The target is a pyridoxamine 5'-phosphate oxidase N-terminal domain-containing protein from Eubacteriales: MKVLDEKVIDLLTKEPLWWLGTYSNEPNVVPVGFKEVAEDGTLIVGDVFLNHTLKNINENGKIVVTAGGSNGMVAYQIKGTAVHVTEGPYVEKYKKVAETMFKGQVSAKGALIITPEKVIVASPGPKNNMEM

The starting binder is a nanobody (VHH): QVKLQQSGGGLVQPGGSLRLSCAASESDYIPYLSGWYRQAPGNQRELVATITMFGTLRYADSVKGRFTISRDNAKNTVYLQMNNLEPGDTAVYYCNLRVWLSFSNYAEYWGQGTQVTVSS

Backbone model:
């Protein structure tokens, strides 16, 4: 099932960062650069430095991914569920990239697999706050 | 600063193949996104293909199955293999790289453009 349309995928791909919102007893927001949109529409985030995000996801599984604003005023909120994995092909891939980028000083500890459930427009204009 | 040098275009008959290359002048950066775009006269520039630093590929529907994007990190070069070319593929093709500059900032670089002409 495909929740993300091509405009959203294009924006997510082109943005340098995504911002991950999670919560338990308080909100938490962190930026991530190790991110991609898989062919099946899931969002993948490499876990290099995540901490409170992981604790929140382990507690309730809920996440919002926000991206936009680097080229114009278009932005989206992608709400969904996430699981944290510490092995598998995405983890292997992110370990290799992180080790190359950081010269072996830092590696990925895992990945977040995010299933989008809804997309909300977060842009000025008449479509603001509309669910897609 | 990164400079992009494109090569590989030209004139080809329908059904033919071409391989475009885009070499970057800097060898110590990793683009988070590499891509190819094209622009025919009178049209807006449109996406053809992208490849992320993690190897995730995206293609425009019109080129799926015919075009392949790839990247050689050692040569700092991105390629577009174009097979089974059609007259509708005639355009100037531009390579594009996006590179992190800092935590919250990026730079975007464009190649000079390479003409591809598919004559009927």
């Amino acid at each position: 099932m495909k929740v993300l349309d091509e405009k959203v995928i294009d924006l997510l791909t082109k943005e340098p960062l995504w911002w991950l919102g999670t919560y338990s007893n308080e909100p938490n927001v962190v930026p991530v650069g190790f991110k991609e949109v898989a062919e099946d529409g899931t969002l993948i985030v490499g876990d290099v430095f995540l901490n409170h995000t992981l604790k929140n996801i382990n507690e309730n599984g809920k996440i919002v991914v926000t991206a936009g604003g680097s080229n114009g005023m278009v932005a989206y909120q992608i709400k969904g569920t996430a699981v944290h994995v510490t092995e598998g092909p995405y983890v292997e891939k992110y370990k290799k990239v992180a080790e190359t980028m950081f010269k072996g000083q830092v590696s990925a500890k895992g990945a977040l697999i995010i299933t989008p459930e809804k997309v909300i427009v977060a842009s000025p204009g008449p479509k603001n706050n509309m669910e897609m | 600063q990164v400079k992009l040098q494109q090569s590989g275009g030209g004139l080809v008959q329908p059904g033919g193949s071409l391989r475009l290359s885009c070499a970057a002048s800097e060898s110590d950066y990793i683009p988070y996104l590499s891509g190819w775009y094209r622009q025919a006269p009178g049209n807006q520039r449109e996406l053809v293909a992208t490849i992320t630093m993690f190897g995730t590929l995206r293609y425009a529907d019109s080129v799926k199955g015919r075009f392949t994007i790839s990247r050689d990190n050692a040569k700092n070069t991105v390629y577009l293999q174009m097979n089974n070319l059609e007259p509708g593929d005639t355009a100037v093709y531009y390579c594009n790289l996006r590179v992190w500059l800092s935590f919250s900032n990026y730079a975007e670089y464009w190649g000079q453009g390479t003409q591809v002409t598919v004559s009927s």

The site on the target includes a helical stretch from Glu6 to Lys14, the loop from Glu15 to Leu17, strand and loop residues from Pro31 to Glu36, and another helical stretch from Lys93 to Met101. Numbering runs sequentially along each chain, with no antibody scheme. All structures and outcomes are computed, and none has been checked by experiment. Each variant mutates the working design, the best binder so far.

## Variant 1: Leu33 and Arg58

In the binder, Leu33 rests on target Thr13 and Lys14, while Arg58 touches target Ile9 and forms salt bridges with Glu6 and Asp10. What happens with valine in place of Leu33 and histidine in place of Arg58?

The pair is predicted to weaken binding greatly, and no reliable pose emerges. Histidine, shorter and mostly uncharged, probably cannot sustain the salt bridges, though valine may also contribute.

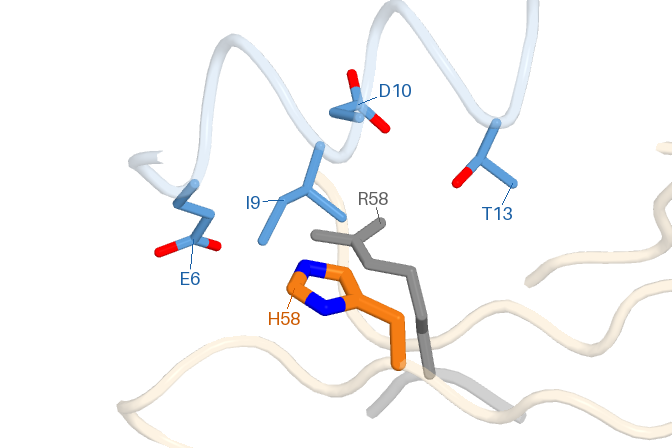
Histidine (orange) in place of Arg58 (gray), with target Glu6, Ile9 and Asp10 (blue). The close-ups each come from a single predicted structure, whose polar contacts are dashed; the text follows the consensus of the predictions, so the two can differ.

## Variant 2: Leu57 and Tyr106

Binder Leu57 has no stable target contact, while Tyr106 in CDR3 lies against target Pro16 and Ser70. What follows from lysine in place of Leu57 and histidine in place of Tyr106?

This variant is predicted to be beneficial and becomes the working design. Lys57 makes no steady contact, and His106 keeps only Pro16. Binder Ile30 and Pro31 gain contacts with target Phe102 and Met101, respectively, while binder Trp100 loses target Met101 and binder Phe103 loses target Pro31. The gain may reflect this rearrangement, with neither mutation separately credited.

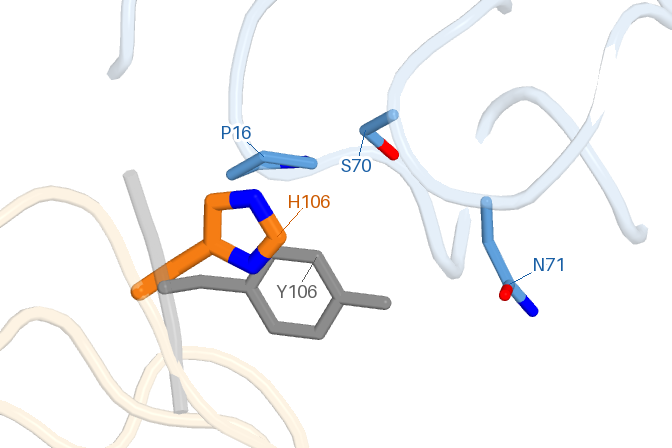
Histidine in place of Tyr106, with target Pro16, Ser70 and Asn71.

## Variant 3: Pro31 and Lys57

The binder's Pro31, in CDR1, sits against target Met101, and its Lys57 has no lasting partner. How does it fare with threonine in place of Pro31 and leucine in place of Lys57?

The mutations are predicted to stabilize the complex, and both carry forward. Thr31 only grazes Met101 and the restored Leu57 makes no steady contact, so the contacts do not explain the gain.

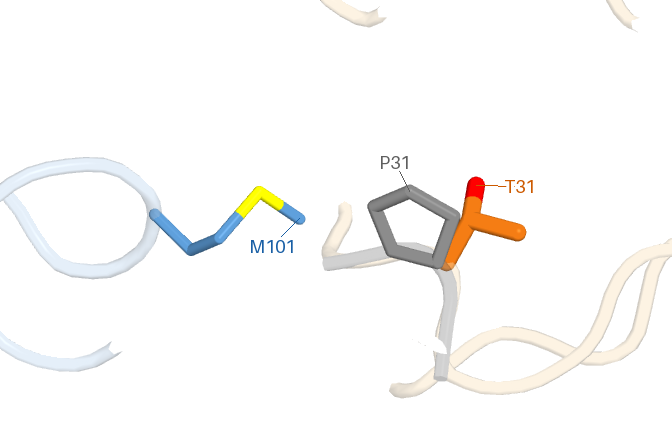
Threonine in place of binder Pro31, with target Met101.

## Variant 4: Tyr32, Leu33, Phe54 and Phe103

Binder Tyr32 hydrogen-bonds to the target's Lys14 backbone and touches Glu15 and Pro16, while binder Leu33 meets target Thr13 and Lys14. In CDR2, Phe54 contacts target Phe34, Glu36, Tyr94 and Val97, its backbone bonding to Lys93. Binder Phe103 again touches target Pro31. What comes of phenylalanine in place of Tyr32, glutamate in place of Leu33, and valine in place of both Phe54 and Phe103?

The combination is predicted to be strongly deleterious and yields no dependable pose. Removing two rings and charging a hydrophobic contact position could each cost packing.

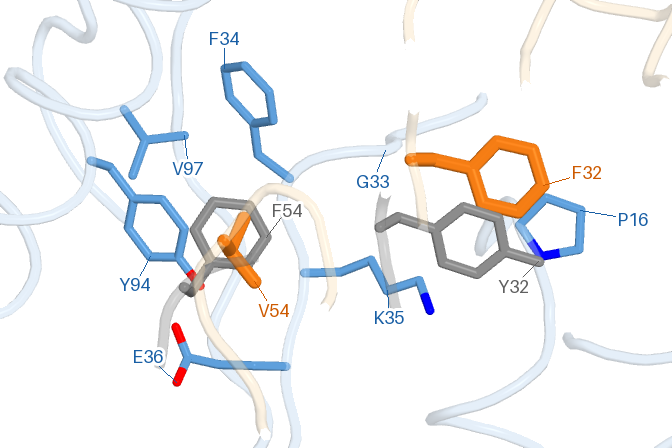
Valine in place of Phe54 and phenylalanine in place of Tyr32, with target Pro16, Phe34, Tyr94 and Val97.

## Variant 5: Tyr32 and Ser34

Binder Tyr32 bonds to the target's Lys14 backbone, whereas nearby Ser34 has no steady target contact. What is the effect of phenylalanine in place of Tyr32 and methionine in place of Ser34?

Binding is predicted to weaken sharply. Phe32 retains target Glu15 and Pro16 but loses the hydrogen bond, and binder Asn73 picks up target Met101. The missing hydroxyl may matter, and the larger methionine may disturb the nanobody's own packing.

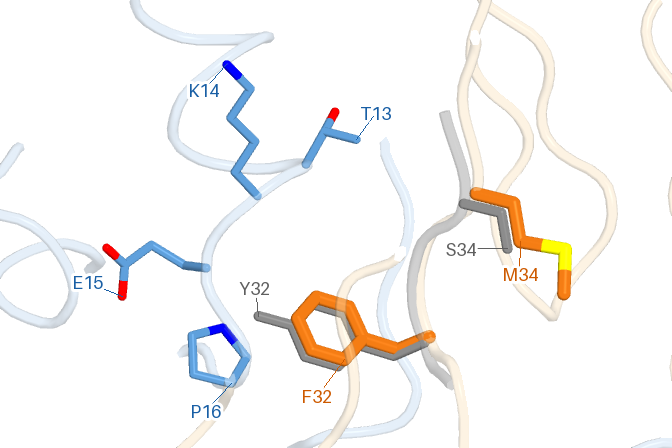
Phenylalanine in place of Tyr32 and methionine in place of Ser34, with target Thr13 through Pro16.

## Variant 6: Tyr32 and Leu101

Unlike Tyr32, with its bond to target Lys14, the binder's Leu101 has no regular partner. What does phenylalanine in place of both Tyr32 and Leu101 do?

It is predicted to destabilize the complex. Phe32 again keeps its packing without the bond, Phe101 gains no stable contact, and binder Met53 loses target Phe102. The setback is smaller than in variant 5, suggesting that Met34 adds a cost there.

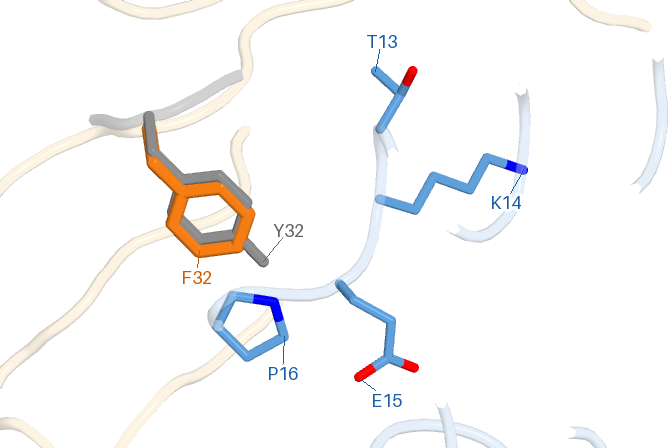
Phenylalanine in place of Tyr32, with target Lys14, Glu15 and Pro16.

## Variant 7: Ile30 and Tyr32

In CDR1, Ile30 leans on target Met101 and Phe102, and Tyr32 engages target Lys14 through Pro16. What about phenylalanine in place of Ile30 and valine in place of Tyr32?

A large destabilization is predicted, with no trustworthy binding geometry. Valine may be too short to cover Pro16, or the new ring at position 30 may crowd its neighbors.

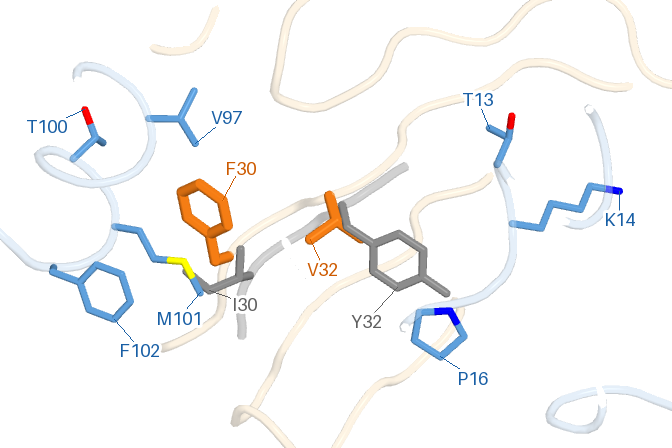
Phenylalanine in place of Ile30 and valine in place of Tyr32, with target Lys14, Pro16, Met101 and Phe102.

## Variant 8: Tyr32, Thr52, Leu101 and Ala107

Binder Tyr32 bonds to target Lys14, binder Thr52 just brushes target Thr13, and CDR3's Leu101 and Ala107 lack steady contacts. What results from phenylalanine in place of both Tyr32 and Leu101, asparagine in place of Thr52, and glycine in place of Ala107?

Together they are predicted to strengthen binding, and all four enter the working design. Asn52 hydrogen-bonds to target Glu36, Phe32 keeps target Glu15 and Pro16, and Phe101 and Gly107 have no stable partners. Binder Arg98 regains a bond to the target's Lys14 backbone, and binder His106 reaches target Leu17. Binder Met53 and Trp100 lose target Phe102, and Trp100 stops packing against Pro16.

Since the two phenylalanines alone are predicted to be deleterious in variant 6, the benefit points to Asn52, Gly107 or both. An amide donating a hydrogen bond to the Glu36 carboxylate is a plausible reason.

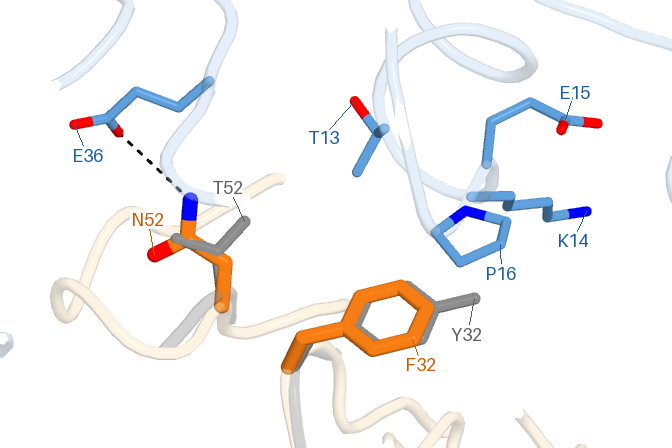
Phenylalanine in place of Tyr32 and asparagine in place of Thr52, with target Thr13, Pro16 and Glu36.

## Variant 9: Phe32 and Asn52

Binder Phe32 covers target Glu15 and Pro16, and binder Asn52 bonds to target Glu36. How does the complex respond to tyrosine in place of Phe32 and aspartate in place of Asn52?

The variant is predicted to destabilize it markedly. Tyr32 recovers its bond to the target's Lys14 backbone, but Asp52 brings a negative charge close to Glu36. Repulsion is the likelier cause, as earlier working designs accommodate tyrosine.

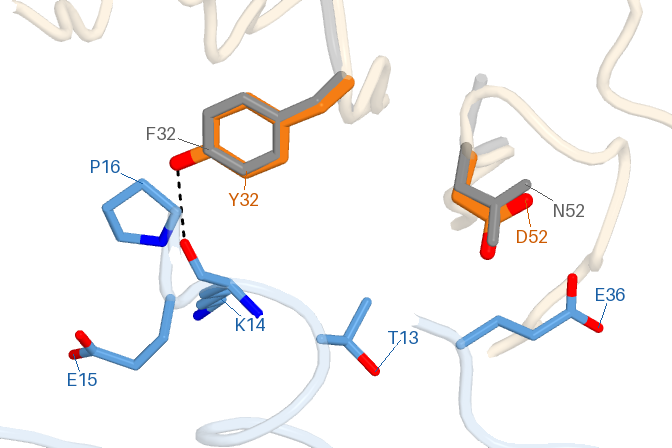
Tyrosine in place of Phe32 and aspartate in place of Asn52, with target Lys14, Pro16 and Glu36.

## Variant 10: Ile30, Phe54, Thr56 and Arg98

Binder Ile30 touches target Met101, and binder Phe54 nestles among target Phe34, Glu36, Lys93, Tyr94 and Val97. Binder Thr56 and Arg98 hydrogen-bond to target Glu36 and the Lys14 backbone, respectively. What happens with methionine in place of Ile30, isoleucine in place of Phe54, valine in place of Thr56 and proline in place of Arg98?

This set is predicted to be highly deleterious, leaving the binder's placement uncertain. Valine and proline cannot supply those side-chain hydrogen bonds, and proline may distort CDR3, but the individual effects are unresolved.

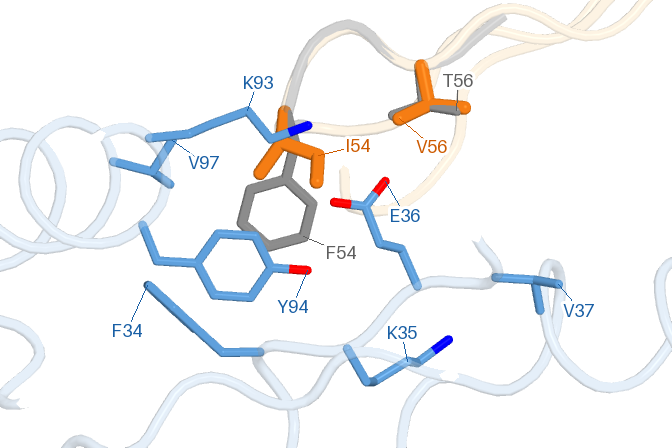
Isoleucine in place of Phe54 and valine in place of Thr56, overlaid on the working design's pose, with target Phe34, Glu36 and Tyr94.

## Variant 11: Phe54 and Phe103

Binder Phe54 occupies the target patch around Phe34 and Tyr94, while binder Phe103 meets target Leu17 and Pro31. What follows from leucine in place of Phe54 and glutamine in place of Phe103?

The mutations are predicted to weaken binding substantially. Leu54 loses Phe34 while keeping the other neighbors, and Gln103 holds no steady contact. One or both sites probably favor a broad aromatic surface.

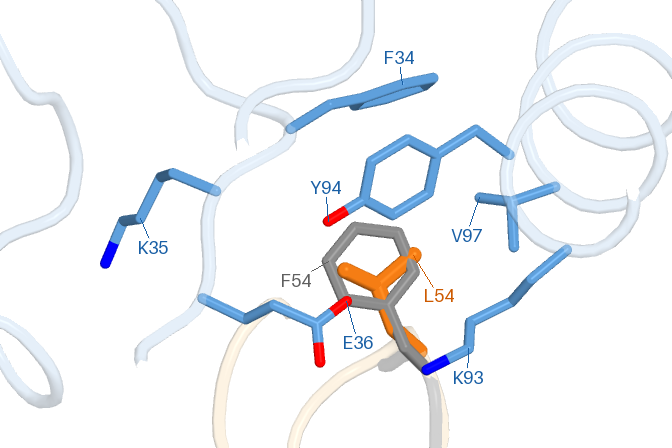
Leucine in place of Phe54, with target Phe34, Glu36, Lys93, Tyr94 and Val97.

## Variant 12: Trp100 and His106

In CDR3, Trp100 bonds to the target's Pro16 backbone and touches its Leu17 and Gly33, while His106 rests on Pro16 and Leu17. What comes of serine in place of Trp100 and tryptophan in place of His106?

The predicted effect is strongly deleterious. Trp106 keeps the histidine's partners, but Ser100 has no lasting contact, so losing the indole's packing and hydrogen bond at position 100 likely dominates.

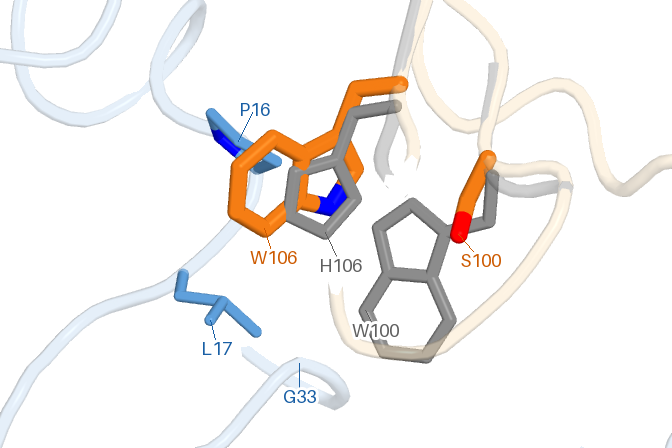
Serine in place of Trp100 and tryptophan in place of His106, with target Pro16, Leu17 and Gly33.

## Variant 13: Leu33 and Arg98

Binder Leu33 contacts target Thr13 and Lys14. Binder Arg98 lies against that lysine and bonds to its backbone, despite their like charges. How do isoleucine in place of Leu33 and threonine in place of Arg98 fare?

They are predicted to destabilize the complex severely, and no convincing pose results. Threonine probably lacks arginine's reach, and isoleucine's different branching may fit less well.

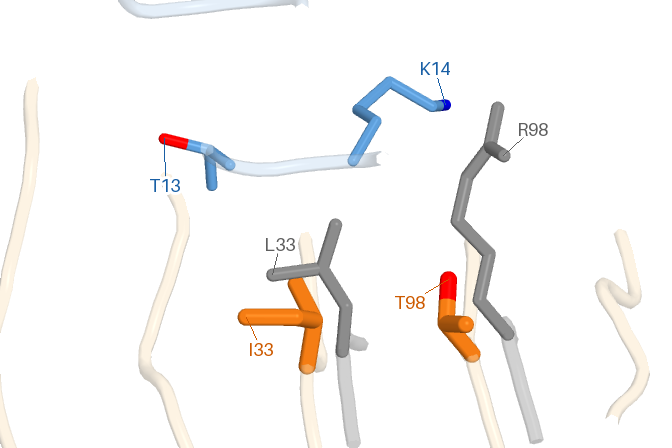
Isoleucine in place of Leu33 and threonine in place of Arg98, with target Thr13 and Lys14.

## Variant 14: Phe103 and His106

Binder Phe103 and His106 share target Leu17 and touch target Pro31 and Pro16, respectively. What is the effect of valine in place of Phe103 and asparagine in place of His106?

Much weaker binding is predicted. Val103 has no stable contact, Asn106 merely skims target Ser70, and binder Arg98 loses its bond to target Lys14. The smaller side chains appear to loosen CDR3's hold.

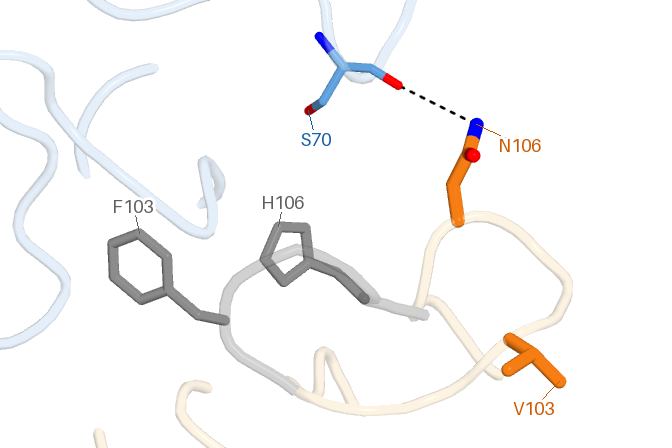
Valine in place of Phe103 and asparagine in place of His106, with target Ser70 and the old binder overlaid on the new pose.

## Variant 15: Asn52 and Arg58

In CDR2, Asn52 bonds to target Glu36, while Arg58 pairs with target Glu6 and Asp10 and touches Ile9. What results from threonine in place of Asn52 and leucine in place of Arg58?

The pair is predicted to weaken binding greatly. Thr52 only brushes target Thr13 and Glu36, and Leu58 has no steady partner. Other contacts shift, with target Phe34 passing from binder Phe54 to Trp100. Earlier working designs tolerate Thr52, so the lost salt bridges are the stronger suspect.

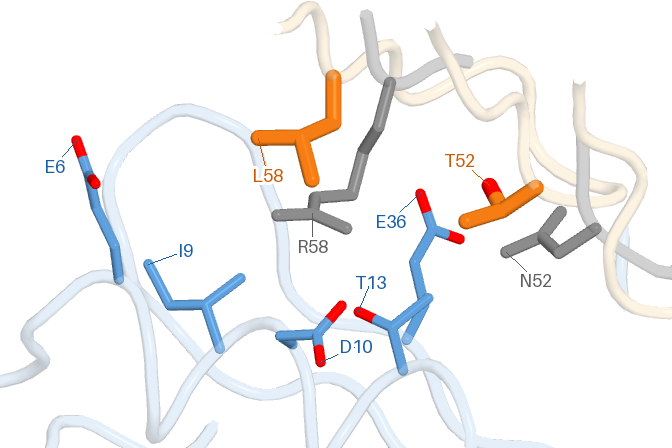
Threonine in place of Asn52 and leucine in place of Arg58, with target Glu6, Asp10, Thr13 and Glu36.

## Variant 16: Phe32 and Arg58

Binder Phe32 lies on target Glu15 and Pro16, and binder Arg58 bridges target Glu6 and Asp10. What about histidine in place of Phe32 and tyrosine in place of Arg58?

This variant is predicted to be highly deleterious and cannot be placed reliably. Neutral tyrosine cannot form the salt bridges, a likely cost, though His32 may share responsibility.

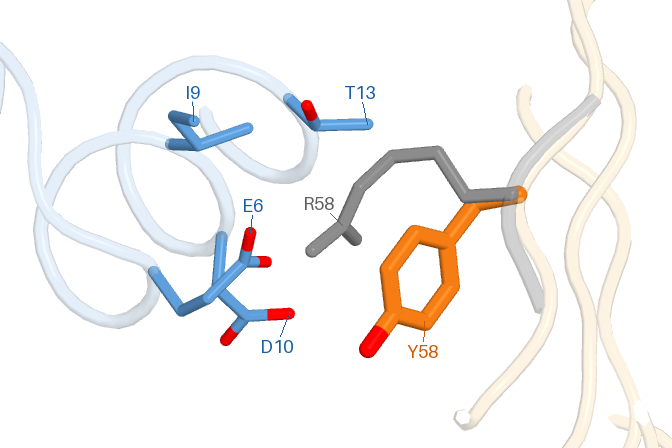
Tyrosine in place of Arg58, overlaid on the working design's pose, with target Glu6, Ile9 and Asp10.

## The final design

Variant 8 is the best overall, predicted to bind far more strongly than the start, with moderate confidence in its modelled interface. It differs from the start by carrying Thr31, Phe32, Asn52, Phe101, His106 and Gly107.

Its sequence is: QVKLQQSGGGLVQPGGSLRLSCAASESDYITFLSGWYRQAPGNQRELVATINMFGTLRYADSVKGRFTISRDNAKNTVYLQMNNLEPGDTAVYYCNLRVWFSFSNHGEYWGQGTQVTVSS

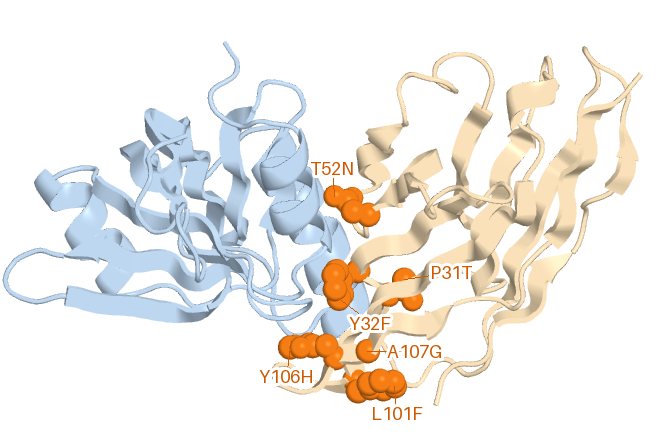
The final complex, with the target pale blue, the binder pale orange and side chains that differ from the start as orange spheres.

## What the target wants

Because every variant combines mutations, preferences at single positions are inferences. In CDR2, the predictions favor a long, positive Arg58 facing target Glu6 and Asp10, neutral hydrogen-bond donors at 52 and 56 beside target Glu36, and aromatic Phe54 against target Phe34, Tyr94 and Val97.

In CDR1, they favor Ile30 on target Met101, a phenylalanine or tyrosine ring at 32 over target Pro16, and Leu33 against target Thr13 and Lys14. In CDR3, they favor Arg98 and Trp100 donating hydrogen bonds to the target backbone, with the rings of Phe103 and His106 around target Leu17.

The predictions argue against removing the charge at binder position 58, placing an acid at 52, adding bulk at 34, shortening Arg98, or trading the contacting rings for smaller side chains.